Q: The target is PTS lactose/cellobiose transporter subunit IIA from Clostridium sp.

Target sequence: MESLEMFCVQIISNVGLARSNYIEAINKAREEDFKGAEECIASGKEKFLKGHELHLELFKNEENSNMSISTSVLLMHAEDQLMSAEGFKIIAEELIESYKRINNIEKIIKCES

Starting minibinder: SLSDEEKLKILYAMLENVANDEDALAEFAREMAEAGKSDEEIEEIIEPLRDNLNYTRILIKREIARIQ

Predicted starting complex, target first:
């Protein structure tokens, strides 16, 4: 059975990777690599799900916890990170759609000229 | 459980990630404005995320100080 501290570390790590993937998806969209952007969103969701599953496992084991102050801070941070990662996903999805619209408009202009 | 050295490595990596994410968030605000969102709409989305990152940085620094 993994320690509560290790679960917190794993949650934070996976959620950080989710955010990094959402940020990279926007970078891909700027480069008109919309397939790559979608792949990064999917990868980010996978990492988020892993972090969320680890968070749920903490509730299964709460009776075993003799939690230190440092572990309590890590858990609070992990919970806040889950909420923040959802915000980053929303931003990434909106910006990807904006870049798709720009790309489509540019194609129409080229065809009309 | 993790050694103090291992905890510090993770905490410093988290601190660097927070800084990178803060920079990315500022860029996203500019891009949302260029996409036509009002300053009010942008701030409603960005402020809670910025506040979360700022609080995260404070907690990480506190944990580093407690260990060192």
């Amino acid at each position: 059975m993994e320690s509560l501290e290790m679960f917190c570390v794993q949650i934070i790590s996976n959620v950080g990777l989710a955010r990094s993937n959402y940020i990279e998806a926007i970078n891909k969209a700027r480069e008109e690599d919309f397939k790559g952007a979608e792949e990064c969103i999917a990868s980010g969701k996978e990492k988020f799900l892993k972090g969320h599953e680890l968070h749920l496992e903490l509730f299964k084991n709460e009776e075993n916890s003799n939690m230190s102050i440092s572990t309590s801070v890590l858990l609070m941070h992990a919970e806040d990170q889950l909420m923040s990662a959802e915000g980053f996903k929303i931003i990434a999805e909106e910006l990807i759609e904006s870049y798709k619209r720009i790309n489509n408009i540019e194609k129409i202009i080229k065809c009309e000229s | 459980s993790l050694s103090d050295e291992e905890k510090l490595k993770i905490l410093y990596a988290m601190l660097e990630n927070v800084a990178n994410d803060e920079d990315a968030l500022a860029e996203f605000a500019r891009e949302m404005a260029e996409a036509g969102k009002s300053d009010e709409e942008i701030e409603e989305i960005i402020e809670p995320l910025r506040d979360n990152l700022n609080y995260t940085r404070i907690l990480i620094k506190r944990e580093i100080a407690r260990i060192q």

A: All structures and binding effects here are computational predictions, not experimental measurements.

Q: Does the binder attach better after M14A/D21N?

A: Yes, it is predicted to attach better, and this becomes the working design. The starting binder has no reliable pose. Now, on its first helix, A14 grazes target I12, and N21 rests against target R19 and F88. A smaller residue at 14 may relieve crowding, and a neutral amide may suit F88 better than an acid, but their effects cannot be separated.

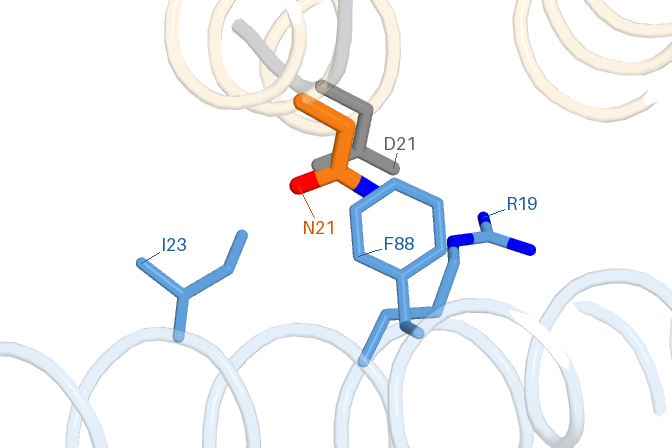
D21N near target R19, I23 and F88, with the old side chain gray, the new one orange and target residues blue. Here and below, any dashes link polar atoms that lie close in one sampled model; the description keeps to bonds found in a majority of the models.

Q: What's the verdict on E27D/E31R?

A: Unfavorable: much weaker predicted binding, with no dependable pose. Binder E27 only brushes target R30, but E31 forms a salt bridge with R30, hydrogen-bonds to Y99 and packs against L95 and Y99. Arginine would put positive charge beside R30, a plausible cause.

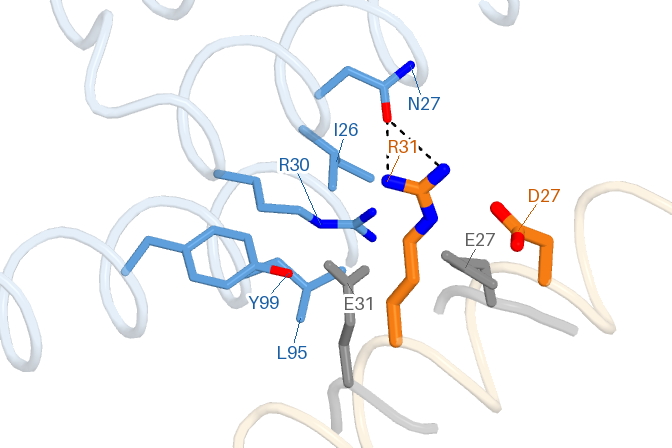
E31R and E27D with target I26, N27, R30, L95 and Y99.

Q: Would E31D/M32F tighten or loosen the grip?

A: Loosen it, in the model. Binder D31 keeps the R30 salt bridge and Y99 hydrogen bond but loses packing against Y99. F32 adds target I91 to methionine's contact with L95. These small changes do not clearly explain the decline.

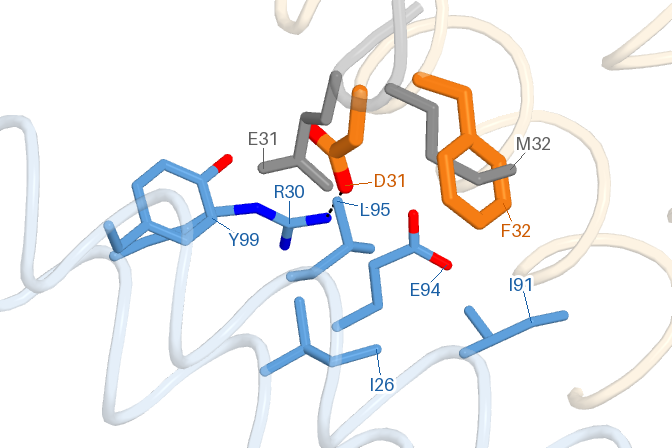
E31D and M32F with target I26, R30, I91, E94, L95 and Y99.

Q: Does M32F/N52R reduce the hold?

A: Yes, the predicted hold drops sharply and the pose becomes uncertain. Binder M32 touches target L95, while N52, on the second helix, hydrogen-bonds to target S84 and the backbone of D80. Arginine may be too long for that spot, though F32 could contribute.

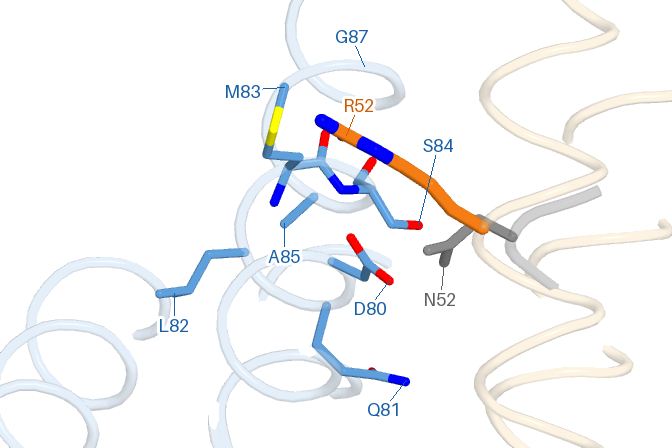
N52R laid onto the earlier pose, with target D80, Q81, S84 and their neighbors.

Q: Is attachment better with A14E/E27L?

A: No, it is predicted to be far poorer, without a trustworthy pose. Binder A14 lies near target I12, where a larger, charged side chain may fit badly. E27L also removes an acid near target R30, so either could be responsible.

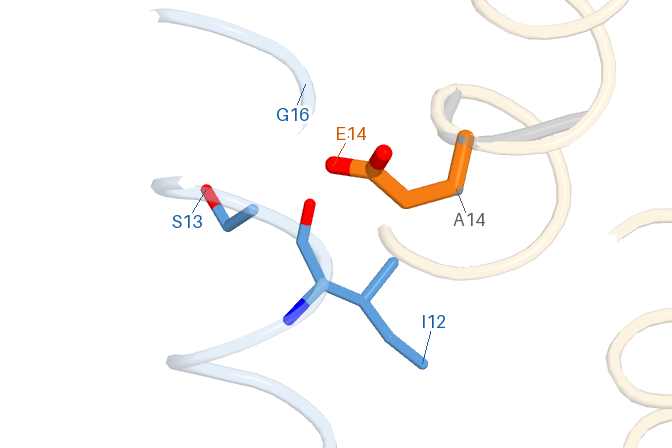
A14E laid onto the earlier pose, with target I12, S13 and G16.

Q: What's the verdict on S1Y/K7W/E31Q?

A: Unfavorable: computed binding is much weaker, and no clear pose emerges. Binder S1 has no steady contact, but K7 pairs with target E5, and E31 with target R30. Neutral replacements cannot form those salt bridges, which may explain the loss.

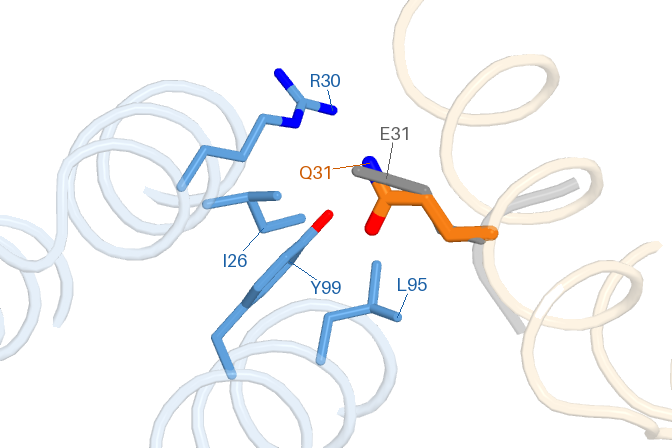
E31Q laid onto the earlier pose, with target I26, R30, L95 and Y99.

Q: Would N17H tighten or loosen the grip?

A: It is expected to loosen it, leaving the pose in doubt. Binder N17, on the first helix, hydrogen-bonds to target R19 and S20. The bulkier histidine ring probably cannot reproduce that geometry.

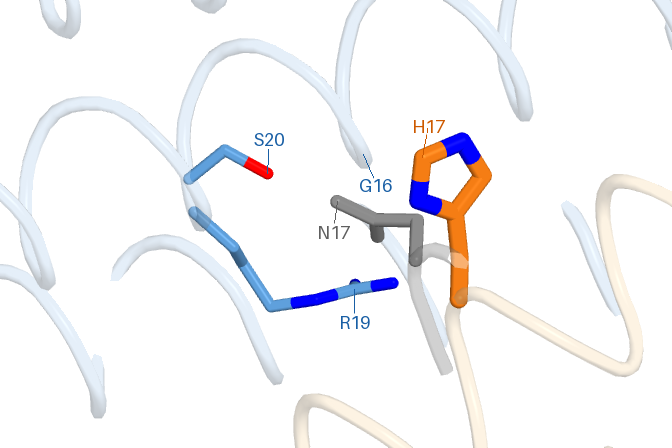
N17H with target G16, R19 and S20.

Q: Does E63D weaken the hold?

A: Yes, greatly in the prediction, and the pose is no longer reliable. Binder E63, on the second helix, sits near the like-charged target E5. Aspartate keeps the charge with less reach; the contacts do not explain so large an effect.

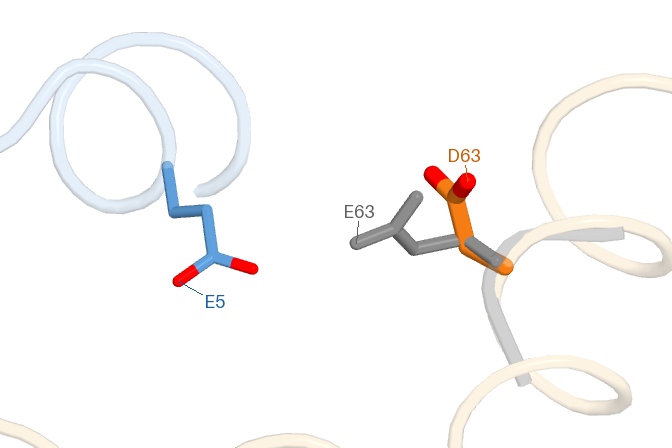
E63D laid onto the earlier pose, with target E5.

Q: Does S1M/N21F improve attachment?

A: No, modelled attachment is far worse, with no settled pose. Binder S1 has no steady partner, whereas N21 lies against target R19 and F88. Phenylalanine may be too bulky there, though it is not tested alone.

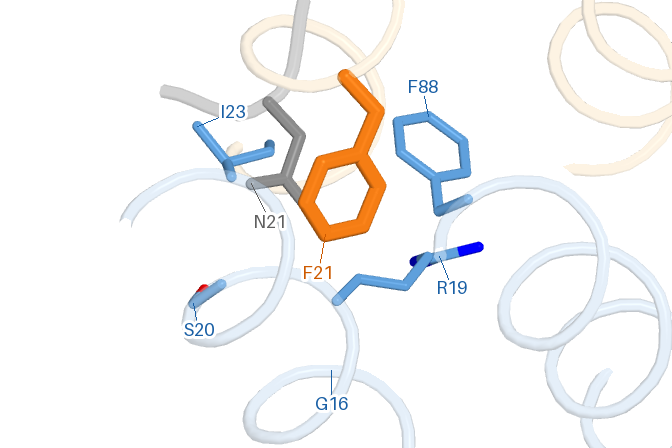
N21F with target G16, R19, S20, I23 and F88.

Q: What's the verdict on T56D?

A: Favorable: stronger predicted binding, so it joins the working design. On the second helix, T56 hydrogen-bonds to target Q81. D56 keeps that bond, adds one to H77 and packs against H77 and D80, despite sharing D80's charge.

The pose also shifts. Binder L2, K7 and I10 gain packing against target E5, S70 and L74, respectively, while binder A24, F28 and L53 lose it with target I23, L95 and F88. The benefit may come from both the new bond and the repositioning.

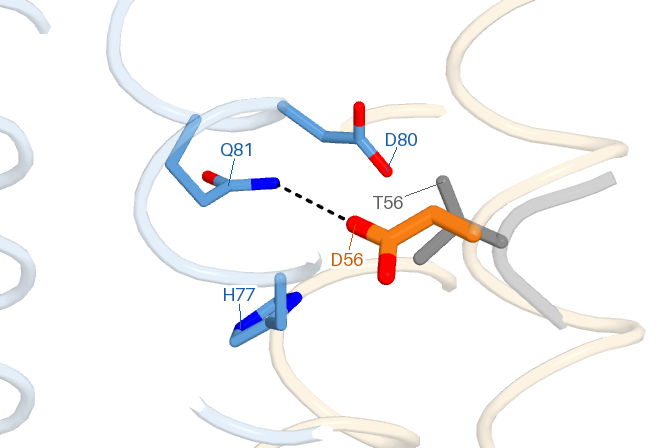
T56D with target H77, D80 and Q81, the old binder laid onto the new pose.

Q: Would L49I/D56I tighten or loosen the grip?

A: Loosen it considerably, the prediction says, with no convincing pose. Isoleucine at 56 cannot make the side-chain hydrogen bonds to target H77 and Q81. Binder L49 packs against target G87, where different branching could also hurt.

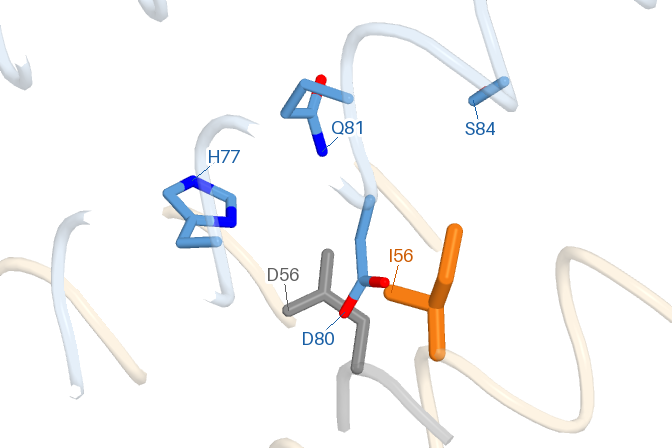
D56I with target H77, D80, Q81 and S84.

Q: Does N17D/A35V/K37Y reduce the hold?

A: No, the predicted hold becomes firmer, and all three mutations carry forward. Binder N17, by now hydrogen-bonded to target Q81, gives way to an aspartate that forms a salt bridge with R19, bonds to H77 and touches I12. V35 packs against target S98 and Y99, where alanine only skims S98. In the binder's loop, Y37 gives up lysine's salt bridge to target E94 for glancing contacts. Charge pairing and fuller packing plausibly outweigh that loss.

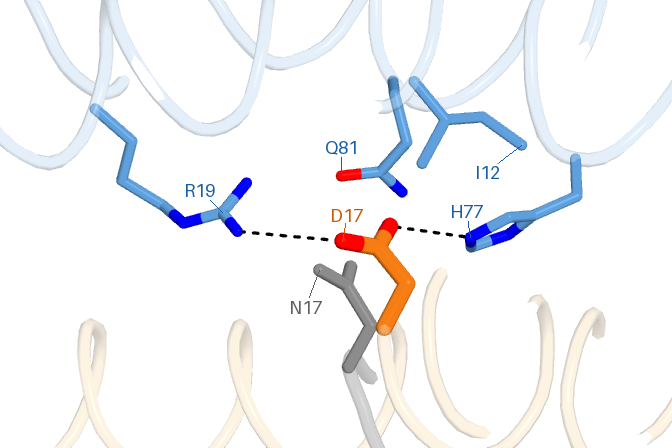
N17D with target I12, R19, H77 and Q81.

Q: Does the binder attach better with I10L/M32F?

A: Yes, far better in the model, and this is the new working design. Binder L10 keeps isoleucine's contact with target L74 and adds E5 and V9. F32 touches target I91 and L95, as M32 does by this stage. Elsewhere, binder L11 gains target L74, and binder R66 gains target I69. Closer hydrophobic fit seems likely, but neither mutation is isolated, and M32F also appears in earlier, weaker variants.

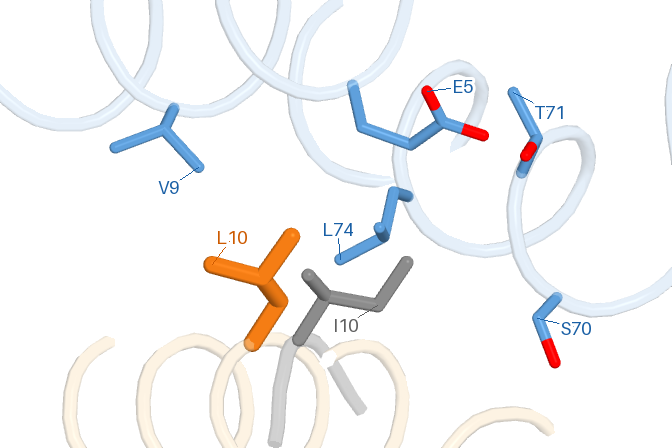
I10L with target E5, V9, S70, T71 and L74.

Q: What's the verdict on E31D/N52G/R62A?

A: Indifferent: no real change in predicted binding, so the working design stays. Binder D31 loses packing against target I26 but retains R30, L95 and Y99. Binder positions 52 and 62 have no steady contacts in this pose, before or after, which may explain their tolerance.

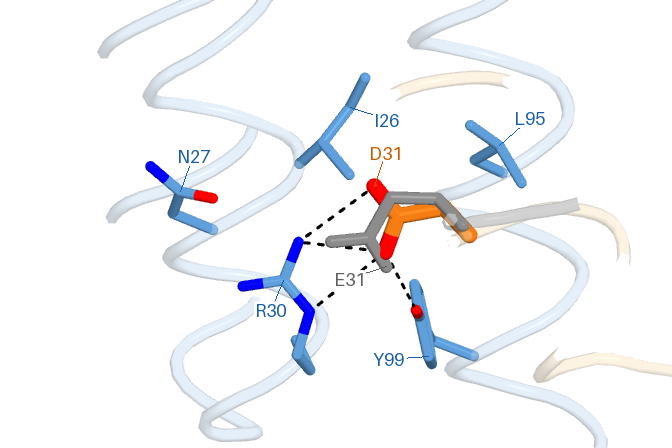
E31D with target I26, N27, R30, L95 and Y99.

Q: Would N20R/E63A tighten or loosen the grip?

A: The modelled grip loosens greatly. Binder N20 scarcely meets target R19, and arginine brings a like charge close to it. Binder E63 now packs against target I69 and S70, hydrogen-bonding to S70's side chain and backbone; alanine only touches V73. Repulsion and lost bonds could both contribute.

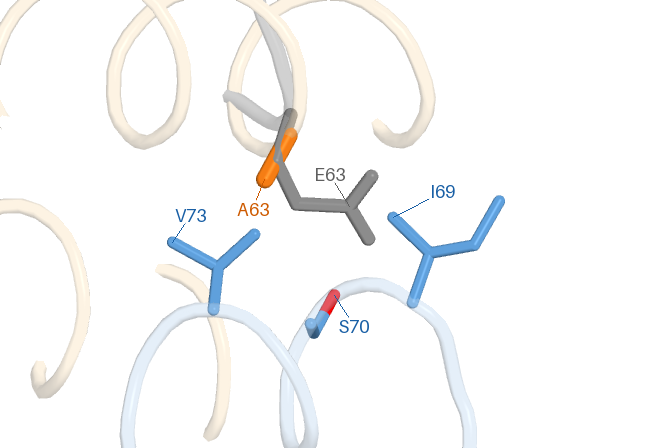
E63A with target I69, S70 and V73.

Q: Does E31D alone reduce the hold?

A: No, the predicted hold is about the same, and the mutation is not kept. Binder D31 preserves the salt bridge to target R30, the Y99 hydrogen bond and packing against I26 and L95. Either acid apparently serves in this design.

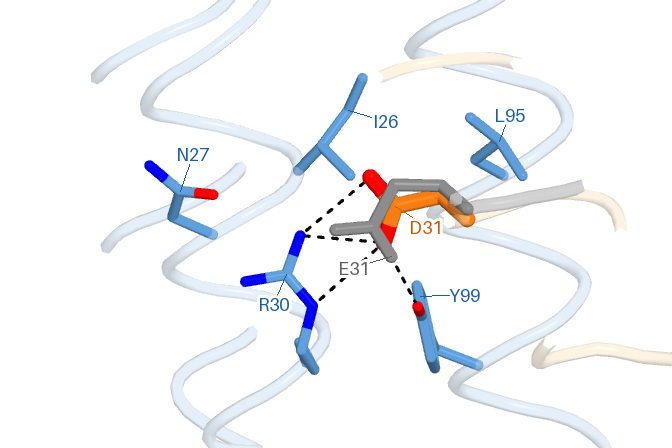
E31D alone, with target I26, N27, R30, L95 and Y99.

Q: Which design is best overall?

A: The one carrying I10L/M14A/N17D/D21N/M32F/A35V/K37Y/T56D. It has a confidently modelled interface and is predicted to bind far better than the start.

Final sequence: SLSDEEKLKLLYAALEDVANNEDALAEFAREFAEVGYSDEEIEEIIEPLRDNLNYDRILIKREIARIQ

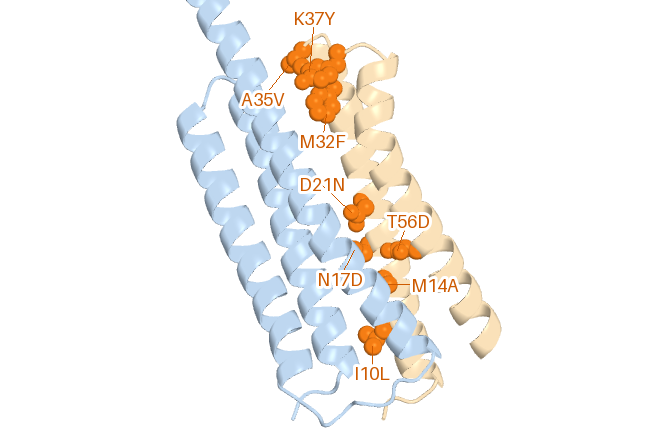
The final complex, target pale blue and binder pale orange, with side chains that differ from the start as orange spheres.

Q: What does this target want from a binder?

A: The predictions favor hydrophobic packing along the binder's helices, anchored by well-placed acids. Binder L10 and L11 cover the target's V9, V73 and L74 patch. Binder L25, F28, F32 and L49 cover the surface around target F88, I91 and L95, with V35 reaching Y99 and I102.

The favored acids are binder D17 for target R19 and H77, D56 for H77, glutamate or aspartate at 31 for R30 and Y99, and E63 for S70. A small residue at 14 and an amide at 21, bonding to target R19 and Q81, complete the pattern.

The predictions argue against positive charge facing target R19 or R30, bulky replacements at binder 14, 17 or 21, a nonpolar residue at 56, and shortening E63, though most of these warnings come from combined mutations.